# Antibody Fv mutations against ribosomal protein uS17

The surface covered by this antibody consisted mostly of β-strands, with some loop residues and both ends of the target chain. It belonged to small ribosomal subunit protein uS17 from Katanobacteria, possibly just one domain of it.

Target: MAKQITGTILSKSGEHTVTVGVDVMKIHPRYKKRYTRVTKYHVHDFSGTSQVGDVVTIIETRPISKTKKWIIVEKT

Starting Fv: VH: EVQLVESGGGLVQPGGSLRLSCAASGYISGLSLVHWVRQAPGKGLEWIGGIVPYYGTTIFSPKFKGRFTISADTSKNTAYLQMNSLRAEDTAVYYCARGGQGTPMAYWGQGTLVTVSS VL: DIQMTQSPSSLSASVGDRVTITCRASSSSIHIIVHWYQQKPGKAPKLLIYSNNKLQSGVPSRFSGSRSGTDFTLTISSLQPEDFATYYCQQNFFLYTFGQGTKVEIK

In silico complex, binder last:
Amino acid sequence: MAKQITGTILSKSGEHTVTVGVDVMKIHPRYKKRYTRVTKYHVHDFSGTSQVGDVVTIIETRPISKTKKWIIVEKT
Amino acid sequence: EVQLVESGGGLVQPGGSLRLSCAASGYISGLSLVHWVRQAPGKGLEWIGGIVPYYGTTIFSPKFKGRFTISADTSKNTAYLQMNSLRAEDTAVYYCARGGQGTPMAYWGQGTLVTVSS
Amino acid sequence: DIQMTQSPSSLSASVGDRVTITCRASSSSIHIIVHWYQQKPGKAPKLLIYSNNKLQSGVPSRFSGSRSGTDFTLTISSLQPEDFATYYCQQNFFLYTFGQGTKVEIK
Repeated sequence: MAKQITGTILSKSGEHTVTVGVDVMKIHPRYKKRYTRVTKYHVHDFSGTSQVGDVVTIIETRPISKTKKWIIVEKT
Repeated sequence: EVQLVESGGGLVQPGGSLRLSCAASGYISGLSLVHWVRQAPGKGLEWIGGIVPYYGTTIFSPKFKGRFTISADTSKNTAYLQMNSLRAEDTAVYYCARGGQGTPMAYWGQGTLVTVSS
Repeated sequence: DIQMTQSPSSLSASVGDRVTITCRASSSSIHIIVHWYQQKPGKAPKLLIYSNNKLQSGVPSRFSGSRSGTDFTLTISSLQPEDFATYYCQQNFFLYTFGQGTKVEIK
């Protein structure tokens, strides 16, 4: 099953390469306080038009390069 | 201007199979999702799944995984919904939808009716 | 596995009334994005509001969207006769999930 998630572009390292972040709220098992953990994804942007701060939907696919196996499929 | 047209709906007996088509005219990137959404008579919208046509990558609602398959033919600008072992509860209007630039599911077809009845 | 609980299921209102429809997400993730659709009888859904509060091109400005916590709201500031329809919210943070719909009837 292919994975799909929506997150925010945190950085752009090339015309077609972005890092997308997804914040996950967790409860620390020891302290019982909430904290946020950011999962980062290396994502291919075929359009090359995405910018930091854009909200994007990404889907896992066959690797495009050694570190990129996610593609942008929708921008919002 | 982008237009989507579903076809292939009709009357089918329980246990039967049917393949729906979603043909697009105008330009839409083969890297954007094509979604399938259904609506039973008098009921709400239900997302089935989608496909990225150029990659063939599919995603599904857990409810429909294993019951339906989605494929695409980029040379025909067409996506397909293959439905097998149909039941009465699969009676619905089936829509395809695609995102526009910066908008999700901005383009919808008119729908095609599937009736599963003895 | 994100559920969208839409309320009310139906309402009746007069032309000119302010109408509010709410969807509540089962998750509090800040990345939840909600879109709103209008569907008239016998027609495909039409996108009204995307990304919580952005108005789709060609949609009248009496429609607006907002978010407070896990509550996402569609507001019609002054109901018109052509607004008789069913309205759906839809999230796409994880997979795609529609609310069950709100039927708006004009008195």

All structures and binding effects here were computed, and none were measured. HC and LC mark the antibody's heavy and light chains, each numbered sequentially; residues without either prefix are the target's. Each candidate was built on, and compared with, the best design so far.

## HC T103V and LC S51I

Two hydroxyl-bearing residues, in CDR-H3 and CDR-L2 respectively, became hydrophobic. The starting design had no reliable binding pose, so their contacts were unknown. Predicted affinity decreased, and the candidate offered no trustworthy pose to explain why.

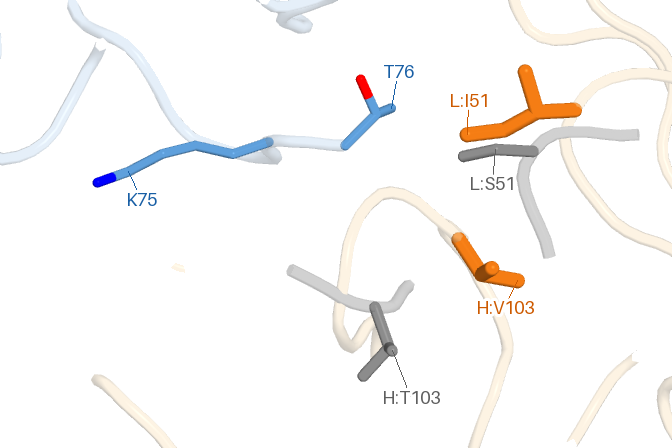
HC T103V and LC S51I near Lys75 and Thr76, with old side chains gray, new ones orange and target residues blue. Here and below, any dashes link polar atoms that lie close in one sampled model; the text counts only contacts that most of the models share.

## LC I30N and LC L95N

Asparagine replaced aliphatic residues in CDR-L1 and CDR-L3, neither with known partners. The pair was expected to hurt binding. Placement on the target remained uncertain, and the starting design was kept.

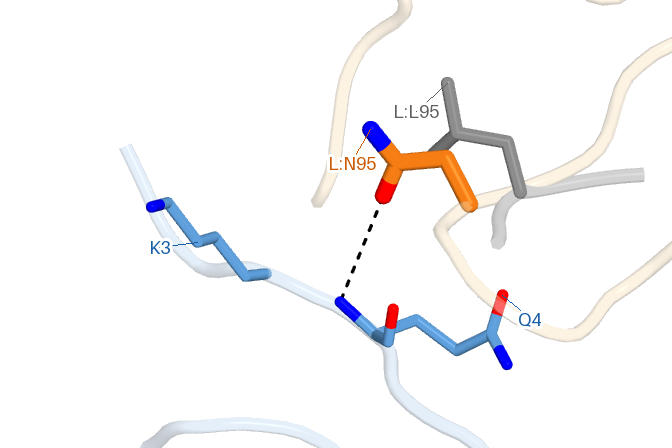
LC L95N with target Lys3 and Gln4.

## LC N92T

This CDR-L3 mutation exchanged an amide, its contacts also unknown, for a shorter, branched side chain. It was predicted to diminish binding and was dropped, again without an interpretable pose.

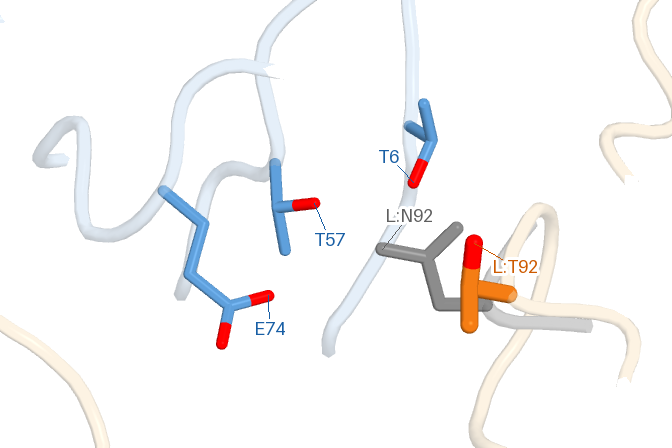
LC N92T with target Thr6, Thr57 and Glu74.

## LC H31N and LC F93T

Smaller polar residues replaced rings in CDR-L1 and CDR-L3 whose partners were unknown. Predicted affinity increased, making this the best design so far.

A credible pose emerged, with backbone-to-backbone hydrogen bonds from LC Asn31 to Asp23 and from LC Thr93 to Thr6. Less bulk may have let the loops reach these target strands, though neither mutation was tested alone.

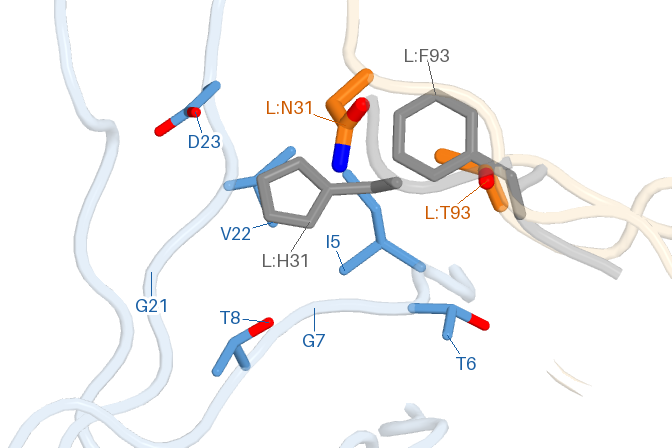
LC H31N and LC F93T with target Ile5 to Thr8 and Gly21 to Asp23.

## HC L31Y

HC Leu31 in CDR-H1, which rested against Phe46, became tyrosine. This was predicted to boost binding greatly and was carried forward.

The tyrosine still lay against Phe46. HC Tyr55 now met Thr61 and LC His35 met Thr76, while HC Leu33 left Glu74. An aromatic partner plausibly suited Phe46 better and helped seat the neighboring loops.

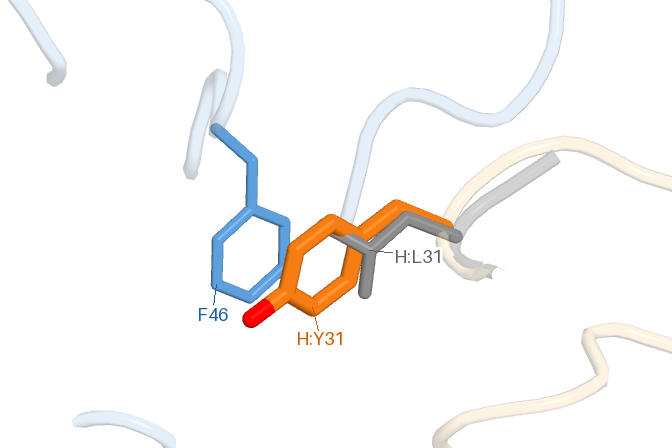
HC L31Y with target Phe46.

## HC S32R

The adjacent HC Ser32 only grazed Val73 before becoming arginine. Predicted affinity decreased sharply. The arginine packed against Val73 but brought a positive charge close to Lys75, and repulsion probably outweighed the added contact.

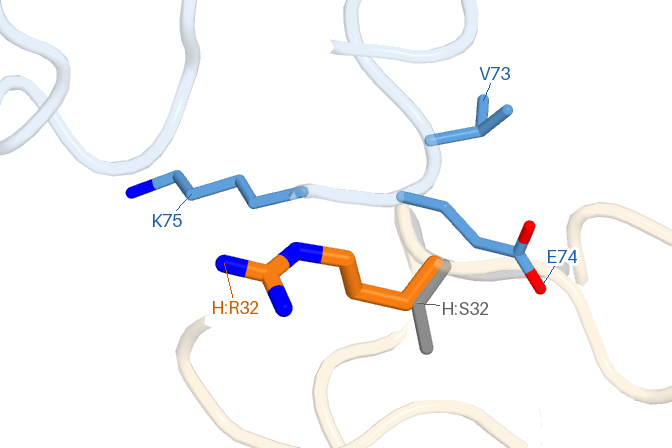
HC S32R with target Val73, Glu74 and Lys75.

## LC S29T

Threonine added a methyl group to LC Ser29, a CDR-L1 residue paired with Met25 through a backbone hydrogen bond. The mutation was expected to hurt and was not kept. That bond survived, so the contacts left the decline unexplained.

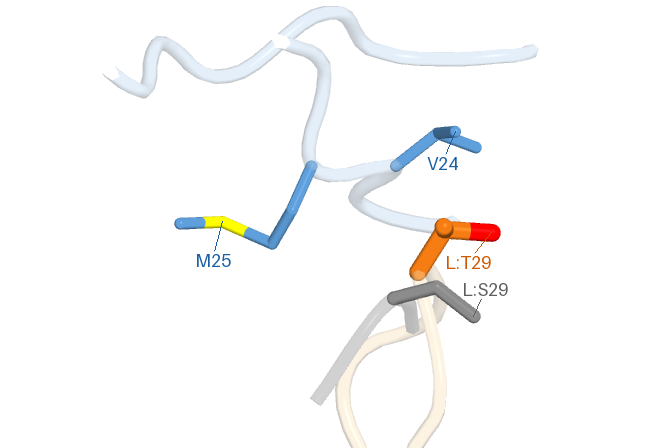
LC S29T with target Val24 and Met25.

## HC Y31S and LC S28K

Serine replaced the tyrosine against Phe46, and lysine replaced a CDR-L1 serine that brushed Met25 and Arg34. Together they were predicted to diminish binding.

HC Ser31 still touched Phe46, but LC Lys28 sat near the like-charged Arg34. HC Tyr55 lost Thr61, and LC Ser51 lost its hydrogen bond to the Thr76 backbone, although HC Leu33 regained Glu74. The missing ring, the repulsion or both could have been responsible.

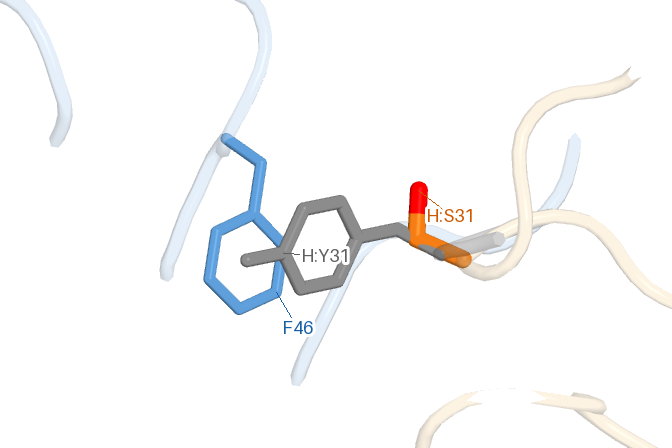
HC Y31S with target Phe46.

## HC Y31I and LC N31S

HC Tyr31, Phe46's partner, became isoleucine. Serine replaced LC Asn31, which both packed against Asp23 and bonded to its backbone. Predicted affinity decreased substantially.

The isoleucine contacted Phe46, while the serine retained only the backbone bond. LC Phe94 picked up Ile5, but LC Ile30 left Val22 and HC Tyr55 again left Thr61. Of the residues tried at HC 31, only tyrosine came with that Thr61 contact, hinting that it positioned CDR-H2, although the LC mutation may have contributed to this drop.

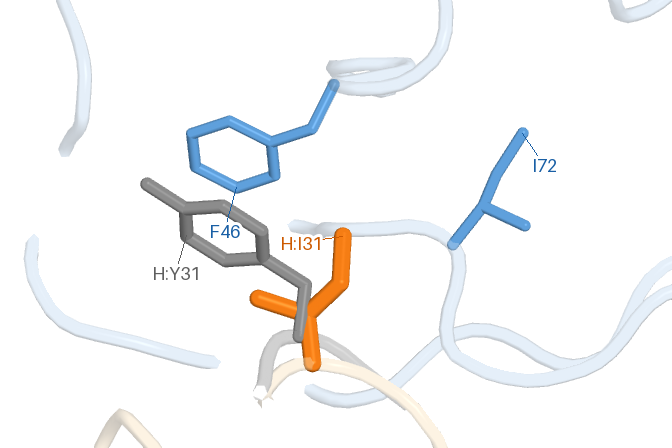
HC Y31I with target Phe46 and Ile72.

## LC L95F

LC Leu95 in CDR-L3, whose backbone hydrogen-bonded to Gln4, became phenylalanine. This was expected to hurt binding badly.

The new residue hardly reached Gln4. HC Thr57 gained contact with Ile59, but HC Ile59 lost Ala2, LC Ile30 lost Val22 and LC His35 lost Thr76. Such scattered changes suggested that the larger ring shifted the whole Fv.

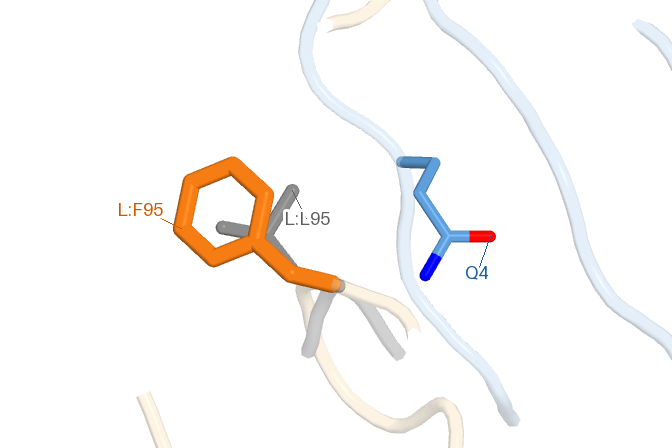
LC L95F with target Gln4.

## HC G102D and HC T103E

Acidic residues replaced two CDR-H3 neighbors: HC Gly102, in light contact with Lys75 and Thr76, and HC Thr103, which shared a backbone hydrogen bond with Lys75. Predicted affinity decreased steeply, and the pose became unreliable. Adding opposite charges near a lysine was not enough; perhaps the loop needed glycine's flexibility or small size.

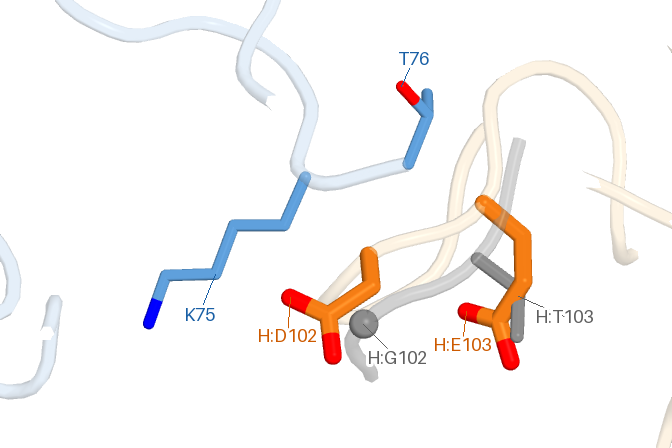
HC G102D and HC T103E, overlaid on the earlier design's pose, with target Lys75 and Thr76.

## HC P104S and LC Y96W

Serine replaced the CDR-H3 proline lying against Thr76. Tryptophan replaced the CDR-L3 tyrosine that contacted Gln4 and hydrogen-bonded to Glu74. The combination was predicted to diminish binding.

HC Ser104 made no lasting contact, and LC Trp96 packed against Gln4 and Thr57 without bonding to Glu74. HC His35 also lost its Glu74 bond, and HC Leu33 came away from Val73. New contacts from HC Val2 and HC Ile28 to Thr76, and from HC Ser29 to Glu74, apparently could not compensate.

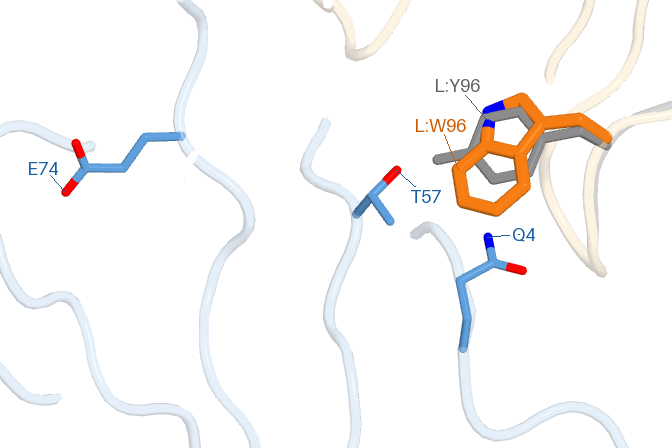
LC Y96W with target Gln4, Thr57 and Glu74.

## LC I30K

Lysine replaced LC Ile30, the CDR-L1 residue nestled against Val22. Predicted affinity decreased markedly.

The lysine merely skimmed Asp23 and Thr36, and the flanking backbone bonds to Met25 and Asp23 disappeared, despite added packing elsewhere on Glu74 and Ile5. The isoleucine had probably served as a hydrophobic anchor holding the loop against that strand.

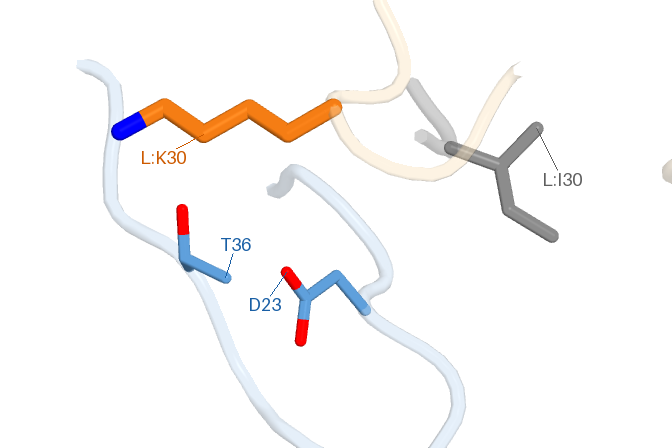
LC I30K with target Asp23 and Thr36, the old binder overlaid on the new pose.

## HC T103I

HC Thr103, backbone-bonded to Lys75, became isoleucine. This was predicted to diminish binding severely.

The bond gave way to a glancing contact, HC Leu33 lost its backbone bond to Val73, and packing on Val22 and Thr76 was reduced. Fresh contacts with Ile5, Thr6 and Ile59 appeared elsewhere. A bulky nonpolar group seemed poorly suited beside Lys75, showing how a side chain might disrupt a bond made entirely by backbone atoms.

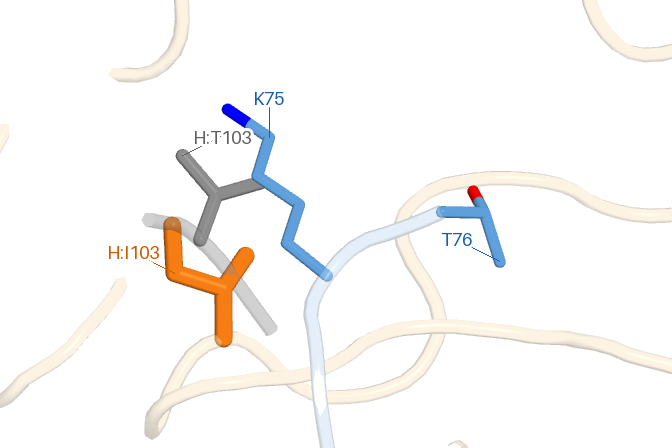
HC T103I with target Lys75 and Thr76.

## HC T103E and LC I33F

Glutamate replaced the same Lys75-bonded threonine, and phenylalanine replaced a CDR-L1 isoleucine that only just reached Thr6 and Val55. The pair was expected to help and was kept.

HC Glu103 preserved the backbone bond, while LC Phe33 spread across Thr6, Gly7 and Val55. LC Asn92 gained a hydrogen bond to Thr76, and LC Tyr96 lost contact with Gln4. The ring likely filled space left open by Gly7's lack of a side chain, but credit could not be divided between the mutations. Glutamate's tolerance here made HC G102D the likelier problem in the earlier acidic pair.

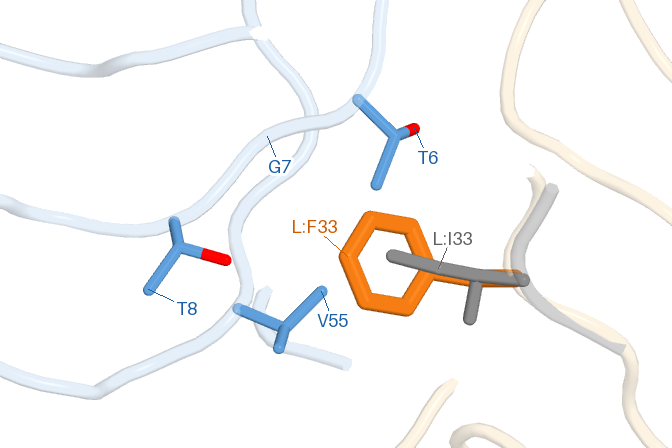
LC I33F with target Thr6, Gly7, Thr8 and Val55.

## What the target wants from a binder

The best design overall carried HC L31Y and T103E with LC H31N, F93T and I33F. It had a confidently modelled interface and far higher predicted affinity than the start.

Final Fv: VH: EVQLVESGGGLVQPGGSLRLSCAASGYISGYSLVHWVRQAPGKGLEWIGGIVPYYGTTIFSPKFKGRFTISADTSKNTAYLQMNSLRAEDTAVYYCARGGQGEPMAYWGQGTLVTVSS VL: DIQMTQSPSSLSASVGDRVTITCRASSSSINIFVHWYQQKPGKAPKLLIYSNNKLQSGVPSRFSGSRSGTDFTLTISSLQPEDFATYYCQQNTFLYTFGQGTKVEIK

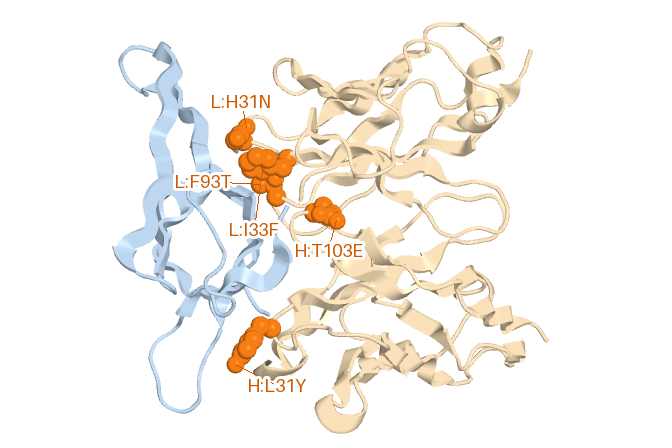
The final complex, with the target pale blue, the binder pale orange and side chains changed from the start as orange spheres.

The predictions favored backbone pairing with the target's strands: LC Ser29 with Met25, LC Asn31 with Asp23, LC Thr93 with Thr6, HC Leu33 with Val73 and HC Glu103 with Lys75. Compact polar side chains suited those LC positions, and threonine or glutamate suited HC 103.

Around those bonds, they favored an aromatic at HC 31 against Phe46, an aliphatic anchor at LC 30 against Val22, and leucine at LC 95 beside Gln4. With less certainty, they supported a ring at LC 33 over Gly7, glycine at HC 102, proline at HC 104 against Thr76, and hydrogen-bond partners for Glu74 at HC 35 and LC 96.

The predictions argued against positive charge at HC 32 near Lys75, at LC 30 and possibly at LC 28 near Arg34. They also disfavored extra nonpolar bulk at HC 103 or LC 95, where it came at the cost of backbone hydrogen bonds.